The target was an anti-sigma factor antagonist from Chloroflexota: MEIKTKQLKRVDIIELYGRVDSNSAAQLEEAFKAITSEKRFRIVVDMEHLEYISSRGLRALITALKETRRWNRGDVRLCCIPQRIKLDVFDLTGLTPLFKIYSSSVEAVGSF

The starting design was a 70-residue minibinder with three helices: MSEFERKLRRAKRILLREVRRAKREGEFSDDLLDSLDAYSALLAEGKGSPEAEEVARETRREAREILEEN

Modelled complex:
């Protein structure tokens, strides 16, 4: 699993590559903490290259969503979700309506 | 029905029960997430089989019905 981060002027992008399993979910948690510890709360998670996400990975997303939304400071927005992950993880569990979801990173960044 | 299909359908039932509980209570639980992991692992073992694909389609439909209830 690889995580790449890009810091734009107002928005941070986290790009996920491969599998976010129970062992690597901690890296995702740390990526979110690094951003929010700098008082930045507008985050796009690009899932185009995501192959798998475990329950711990999902919990990391939910935790970051709640943290960024406190006091209306920001949001975690998603883009490029692979269809099987959308259907078999997000839609299946009712997570989909929690997030604003876009078909491209440009749209997700522009949504802020 | 095969032993694999029995295990997969049991995991589906547990998952859908937890989806209904999470919707009713308004929160995501460790039990929901654990049941998703178990179901997904079995679905992956049966990837490509007609049985696994049928269960996957049914599960998506039934979960959507639960989540859209009022």
């Amino acid at each position: 699993m690889e995580i790449k981060t890009k810091q734009l002027k107002r928005v941070d992008i986290i790009e996920l590559y491969g599998r976010v399993d129970s062992n690597s979910a901690a890296q995702l948690e740390e990526a979110f903490k690094a951003i929010t510890s700098e008082k930045r709360f507008r985050i796009v998670v690009d899932m185009e290259h995501l192959e798998y996400i475990s329950s711990r990975g999902l919990r990391a997303l939910i935790t970051a969503l709640k943290e960024t939304r406190r006091w209306n400071r920001g949001d975690v927005r998603l883009c490029c979700i692979p269809q099987r992950i959308k259907l078999d993880v997000f839609d299946l569990t009712g997570l989909t309506p929690l997030f604003k979801i876009y078909s491209s990173s440009v749209e997700a960044v522009g949504s802020f | 029905m095969s032993e694999f299909e029995r295990k997969l359908r049991r995991a589906k039932r547990i998952l859908l029960r937890e989806v209904r509980r999470a919707k009713r209570e308004g929160e995501f639980s460790d039990d929901l997430l654990d049941s998703l992991d178990a179901y997904s692992a079995l679905l992956a073992e049966g990837k490509g089989s007609p049985e696994a694909e049928e269960v996957a389609r049914e599960t998506r439909r039934e979960a959507r019905e639960i989540l859209e209830e009022n």

At the site, target residues L92, T93, G94, L95 and L98 formed a mostly nonpolar patch, which the binder covered with loop residue F28 and side chains from all three helices. Elsewhere, binder D37 hydrogen-bonded to target S55, while binder D30 and R60 formed salt bridges with target R59 and D88, respectively.

All structures and binding effects described here came from computer prediction, not from laboratory measurement. Each round started from the best design so far, called the parent sequence. Residues belong to the binder unless marked as the target's.

## Round 1: Helices 2 and 3

The verdict on D30I, R60L and L67F was far poorer predicted binding. In the parent sequence, D30 and R60 had paired with target R59 and D88, and L67 had rested on target G94. The variant could not be placed reliably on the target. Replacing both charged partners with hydrocarbon side chains was a plausible cause, though the bulkier F67 may also have interfered.

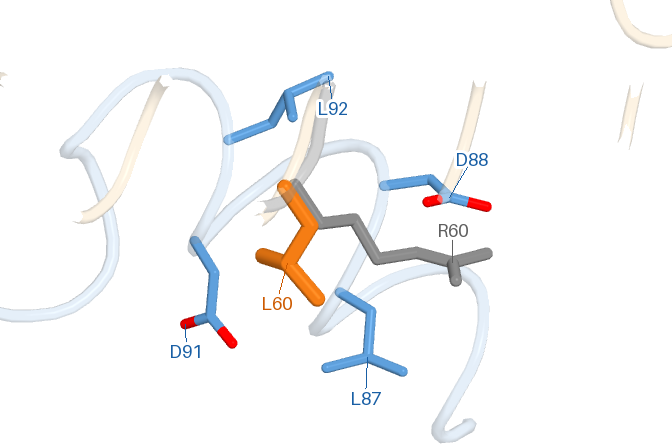
R60L overlaid on the parent's pose, with the old side chain gray, the new one orange and target L87, D88, D91 and L92 blue. These views use one predicted model apiece and draw its polar contacts as dashes; some don't hold up in repeat predictions, and the text doesn't count them.

## Round 2: Positions 30 and 33

What D30T and L33I did to modelled binding was weaken it sharply. I33 kept leucine's contact with target S55 and added target R59, but neutral T30 only grazed that arginine. The added packing apparently could not replace the salt bridge.

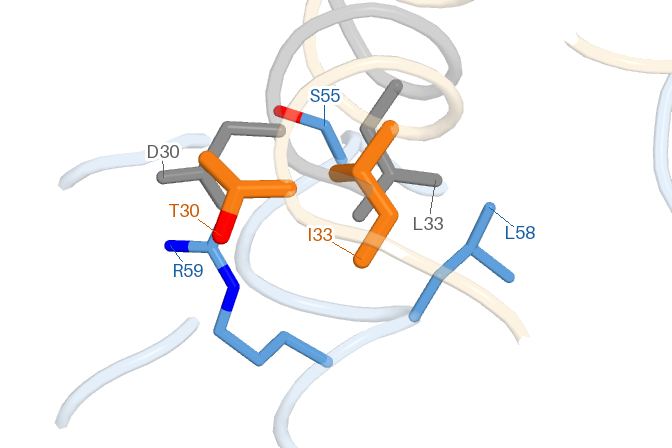
L33I and D30T beside target S55, L58 and R59.

## Round 3: The same pair of positions

Given D30E and L33I, the binder was predicted to bind much worse. Glutamate kept the negative charge, yet the longer side chain hardly met target R59, while I33 still lay against target S55. Charge alone may not have sufficed at position 30. However, this round and the previous one shared L33I, and isoleucine, which branches close to the backbone, may itself have fitted poorly.

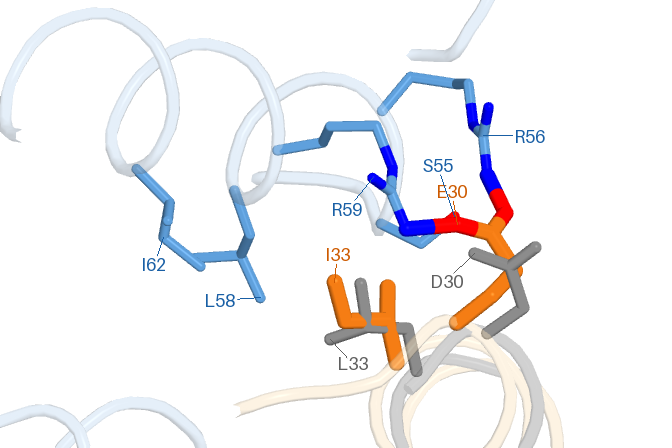
L33I and D30E near target S55, R56, L58, R59 and I62.

## Round 4: Positions 36, 43 and 63

With L36K, L43E and A63Q, the binder was expected to bind far less tightly. L36 had leaned on target T93 and A63 on target L92, while L43 had skimmed target D88. No dependable complex emerged. Polar groups are costly to bury without partners, and E43 might also have repelled target D88, but these effects could not be separated.

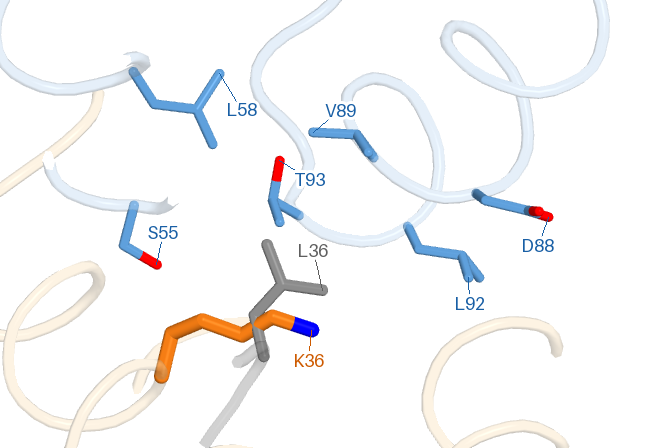
L36K with target S55, L58, D88, V89, L92 and T93.

## Round 5: The loop and helix 2

Against the parent sequence, F28N and L32I lost heavily on predicted binding. F28 had spread across target T93, G94, L95 and L98, whereas L32 had only brushed target T93. The variant's placement was uncertain, but a small, polar asparagine seemed a poor substitute for a ring covering nonpolar surface.

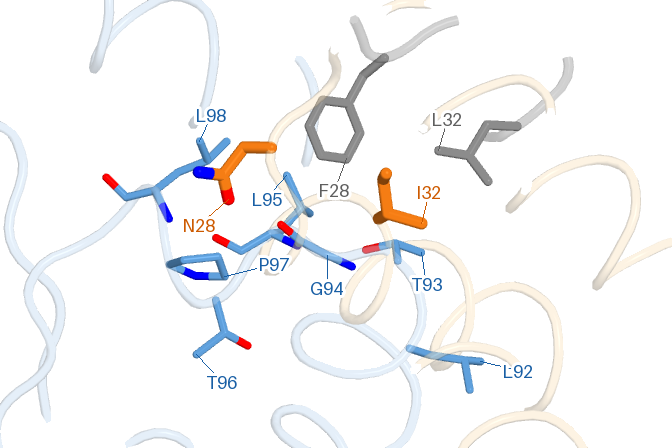
F28N and L32I overlaid on the parent's pose, beside target residues L92 through L98.

## Round 6: Along helix 2

The bottom line on L33V and L36E was much poorer computed binding. The leucines had sat against target S55 and T93, respectively, and their replacements yielded no trustworthy arrangement. Valine offered less reach, and glutamate put a charge where round 4 had tried the opposite one, hinting that position 36 needed to stay nonpolar. The starting design remained the parent sequence.

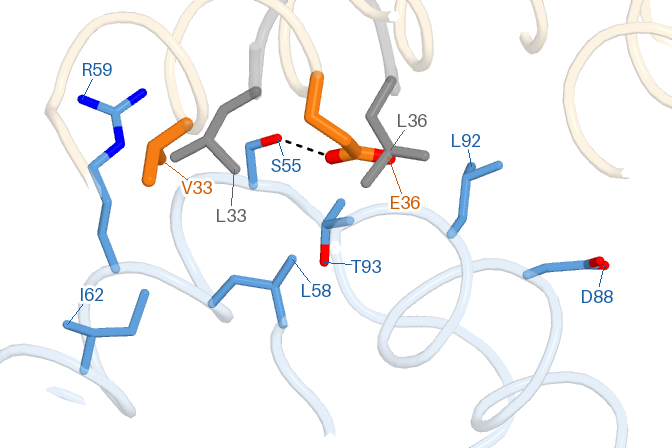
L36E and L33V near target S55, L58, R59, L92 and T93.

## Round 7: Positions 33, 40 and 41

The effect of L33F, S40Q and A41G on predicted binding was to strengthen it. Where L33 had met only target S55, the larger F33 ring also reached target L58, R59 and I62. S40 had made no stable contact, but the longer Q40 hydrogen-bonded to the backbone of target D88. Position 41 stayed off the interface, and the unchanged D34 gained a salt bridge to target R59. Both packing and polar bonding may have contributed, and all three changes were carried forward.

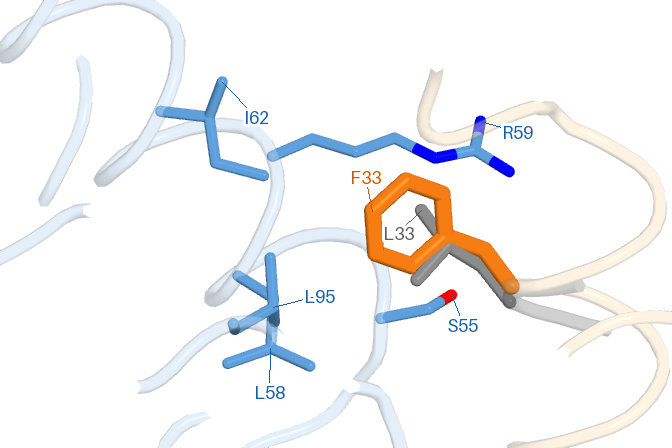
L33F among target S55, L58, R59, I62 and L95.

## Round 8: Helix 1

Once given K7R and I14R, the binder was predicted to bind the target better. Neither position touched the target consistently, before or after, so the contacts did not explain the gain. Both arginines joined the parent sequence.

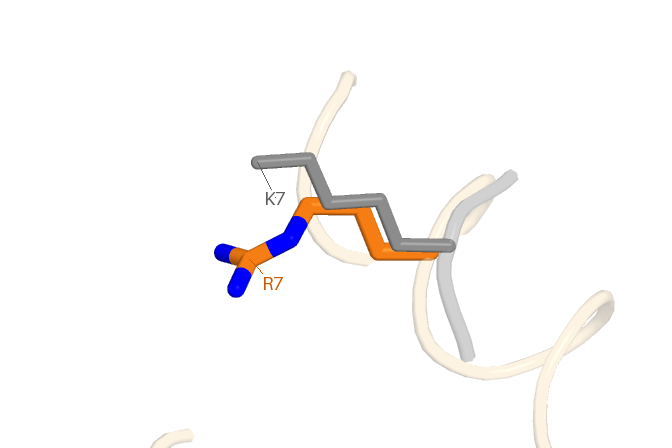
K7R, with no target residue near enough to be drawn.

## Round 9: Positions 36, 59 and 60

With L36R, T59W and R60Y, binding was expected to be far looser. L36 had contacted target T93, T59 had contacted target L92, and R60 had paired with target D88. The variant had no reliable binding geometry. A charge at 36, crowding by tryptophan and the loss of the positive charge at 60 were all possible causes.

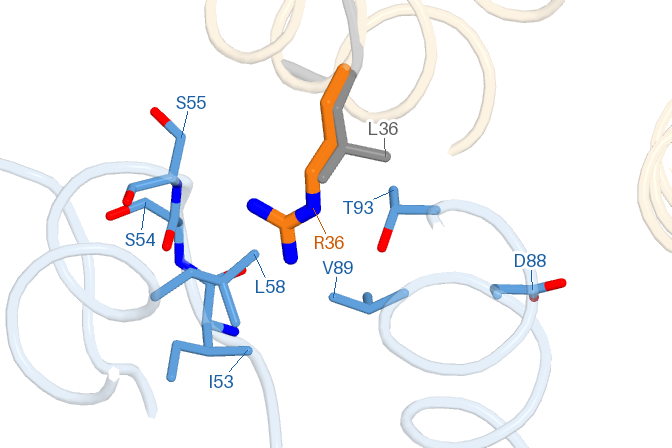
L36R overlaid on the parent's pose, near target S55, L58, D88, V89 and T93.

## Round 10: Helices 1 and 2

Compared with the parent sequence, R7K, F33L and Q40A fell far behind in modelled binding. Leucine at 33 still met target S55, L58 and R59 but no longer reached target I62. A40 gave up the hydrogen bond to the backbone of target D88 and scarcely touched target Y52, while position 7 remained out of contact. This supported a role for the longer side chains at 33 and 40 without isolating either.

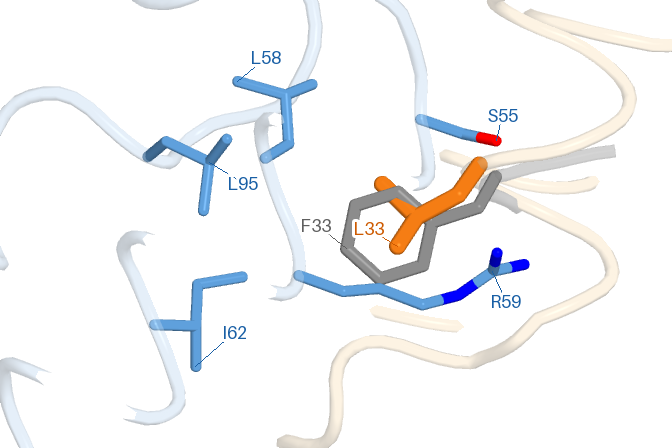
F33L beside target S55, L58, R59, I62 and L95.

## Round 11: The loop and helix 3

The net result of F28R and A63Y was much poorer predicted binding. R28 held on to target L95 but lost target G94 and L98. Y63 kept alanine's contact with target L92, and also packed against target D91 and hydrogen-bonded to its backbone.

Other contacts shifted too. L36 gained target V89, and Q40 gained target Y52 and a hydrogen bond to the backbone of target I53. Meanwhile, L15 and Y39 came off target L92, and F33 came off target I62. The new contacts seemingly counted for less than the nonpolar packing that was lost.

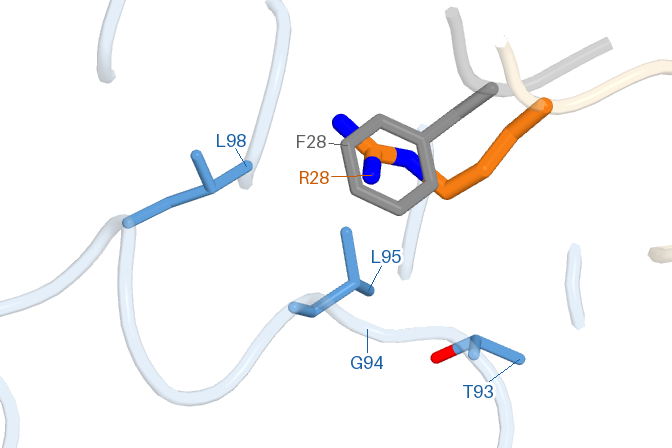
F28R next to target T93, G94, L95 and L98.

## Round 12: Positions 28 and 68

What F28I and E68R did to computed binding was weaken it greatly. I28 retained target L95 but not target G94 or L98, and position 68 had no lasting contact in either form. The loop change was thus the likelier cause, suggesting that position 28 needed the ring's breadth as well as its hydrophobicity.

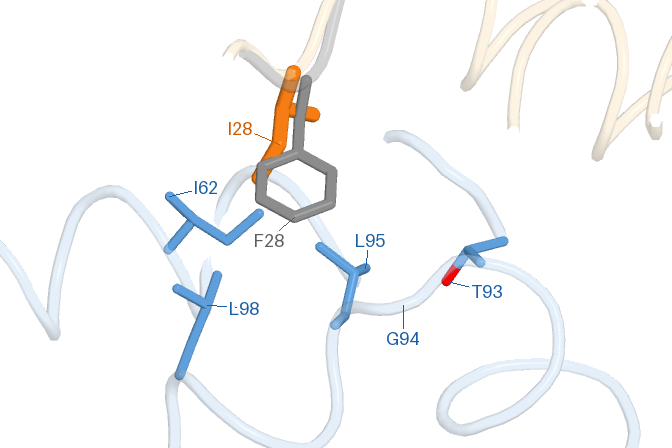
F28I with target T93, G94, L95 and L98.

## Round 13: Positions 44 and 54

Given A44I and E54R, the binder was expected to bind better. A44 had made no stable contact, whereas the larger I44 packed against target Y52, whose aromatic ring suited a nonpolar partner. Q40 also settled against that tyrosine and moved its hydrogen bond from the backbone of target D88 to that of target I53. Position 54 stayed clear of the target, so I44 offered the more direct explanation, though it was not tested alone. Both changes entered the parent sequence.

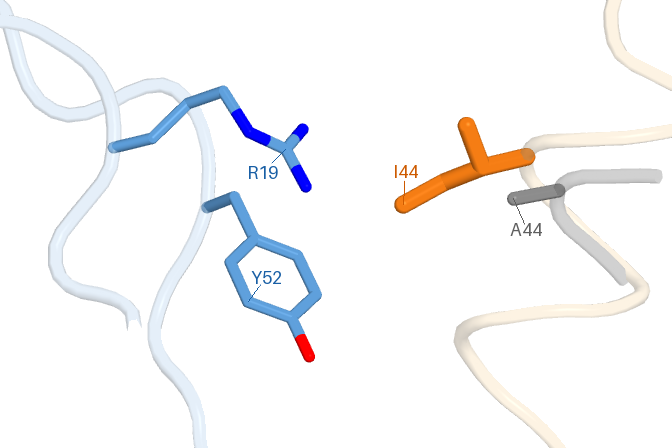
A44I beside target R19 and Y52.

## Round 14: Positions 28 and 32

With F28P and L32I, the binder was predicted to hold the target much less tightly. L32 by now rested on target T93, and I32 did likewise. P28, however, only brushed target L95 and left target G94 and L98 behind. Proline probably covered too little of the patch and may also have constrained the loop.

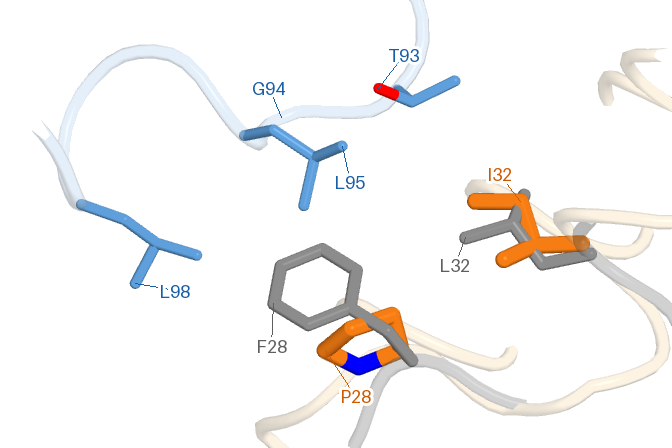
F28P and L32I near target T93, G94, L95 and L98.

## Round 15: Positions 28, 43 and 60

Against the parent sequence, F28M, L43I and R60Y lost by a wide margin on computed binding. Flexible M28 kept only target L95 of the ring's partners, and I43 lost a marginal contact with target D88. Y60 still lay on target L87 but could not form the salt bridge to target D88. Q40 also released target Y52 and I53, and T59 left target L92, so the damage may have had several sources.

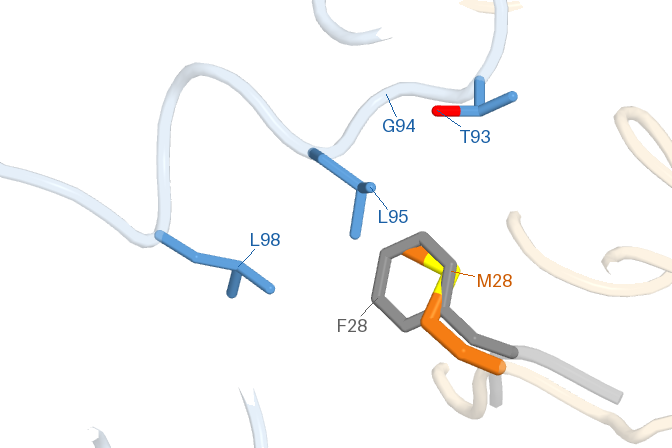
F28M alongside target T93, G94, L95 and L98.

## Round 16: Positions 33, 60 and 67

The verdict on F33Y, R60N and L67Y was far poorer predicted binding. F33 had covered target S55, L58 and R59, R60 had engaged target L87 and D88, and L67 had met target G94. The modelled complex was too uncertain to assign new contacts. The missing charge at 60 was again a suspect, as were the hydroxyl at 33 and the extra bulk at 67.

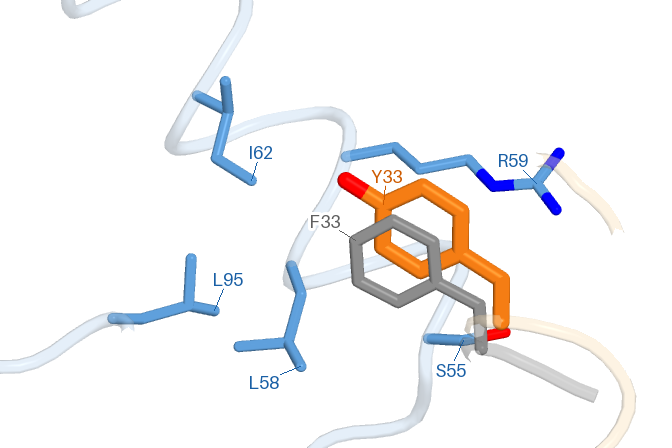
F33Y among target S55, L58, R59, I62 and L95.

The best design overall came from round 13 and carried K7R, I14R, L33F, S40Q, A41G, A44I and E54R. Its interface was modelled with confidence, and it was predicted to bind far better than the start.

Its sequence was: MSEFERRLRRAKRRLLREVRRAKREGEFSDDLFDSLDAYQGLLIEGKGSPEAERVARETRREAREILEEN

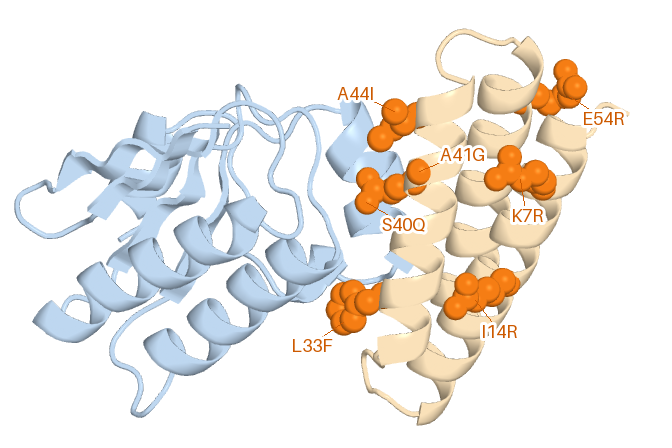
The final complex, with the target pale blue, the binder pale orange and side chains that differ from the start shown as orange spheres.

For this target, the predictions favored broad nonpolar coverage. Phenylalanine at 28 spanned target G94, L95 and L98, and phenylalanine at 33 lay over target S55, L58 and R59. Leucines at 32 and 36 met target T93, and isoleucine at 44 reached target Y52. L15, Y39, T59 and A63 surrounded target L92, with L67 on target G94.

Around that packing, the favored designs had aspartate at 30 facing target R59, arginine at 60 facing target D88, and glutamine at 40 reaching the target's backbone. D37 hydrogen-bonded to target S55 but was never varied.

The predictions argued against trading away the ring at 28, putting a charge at 36, using smaller side chains at 33, or replacing the salt-bridging residues at 30 and 60. Because every change came with others, the firmest lessons were those that recurred: keep F28 and L36 for packing, and keep D30 and R60 opposite their charged partners.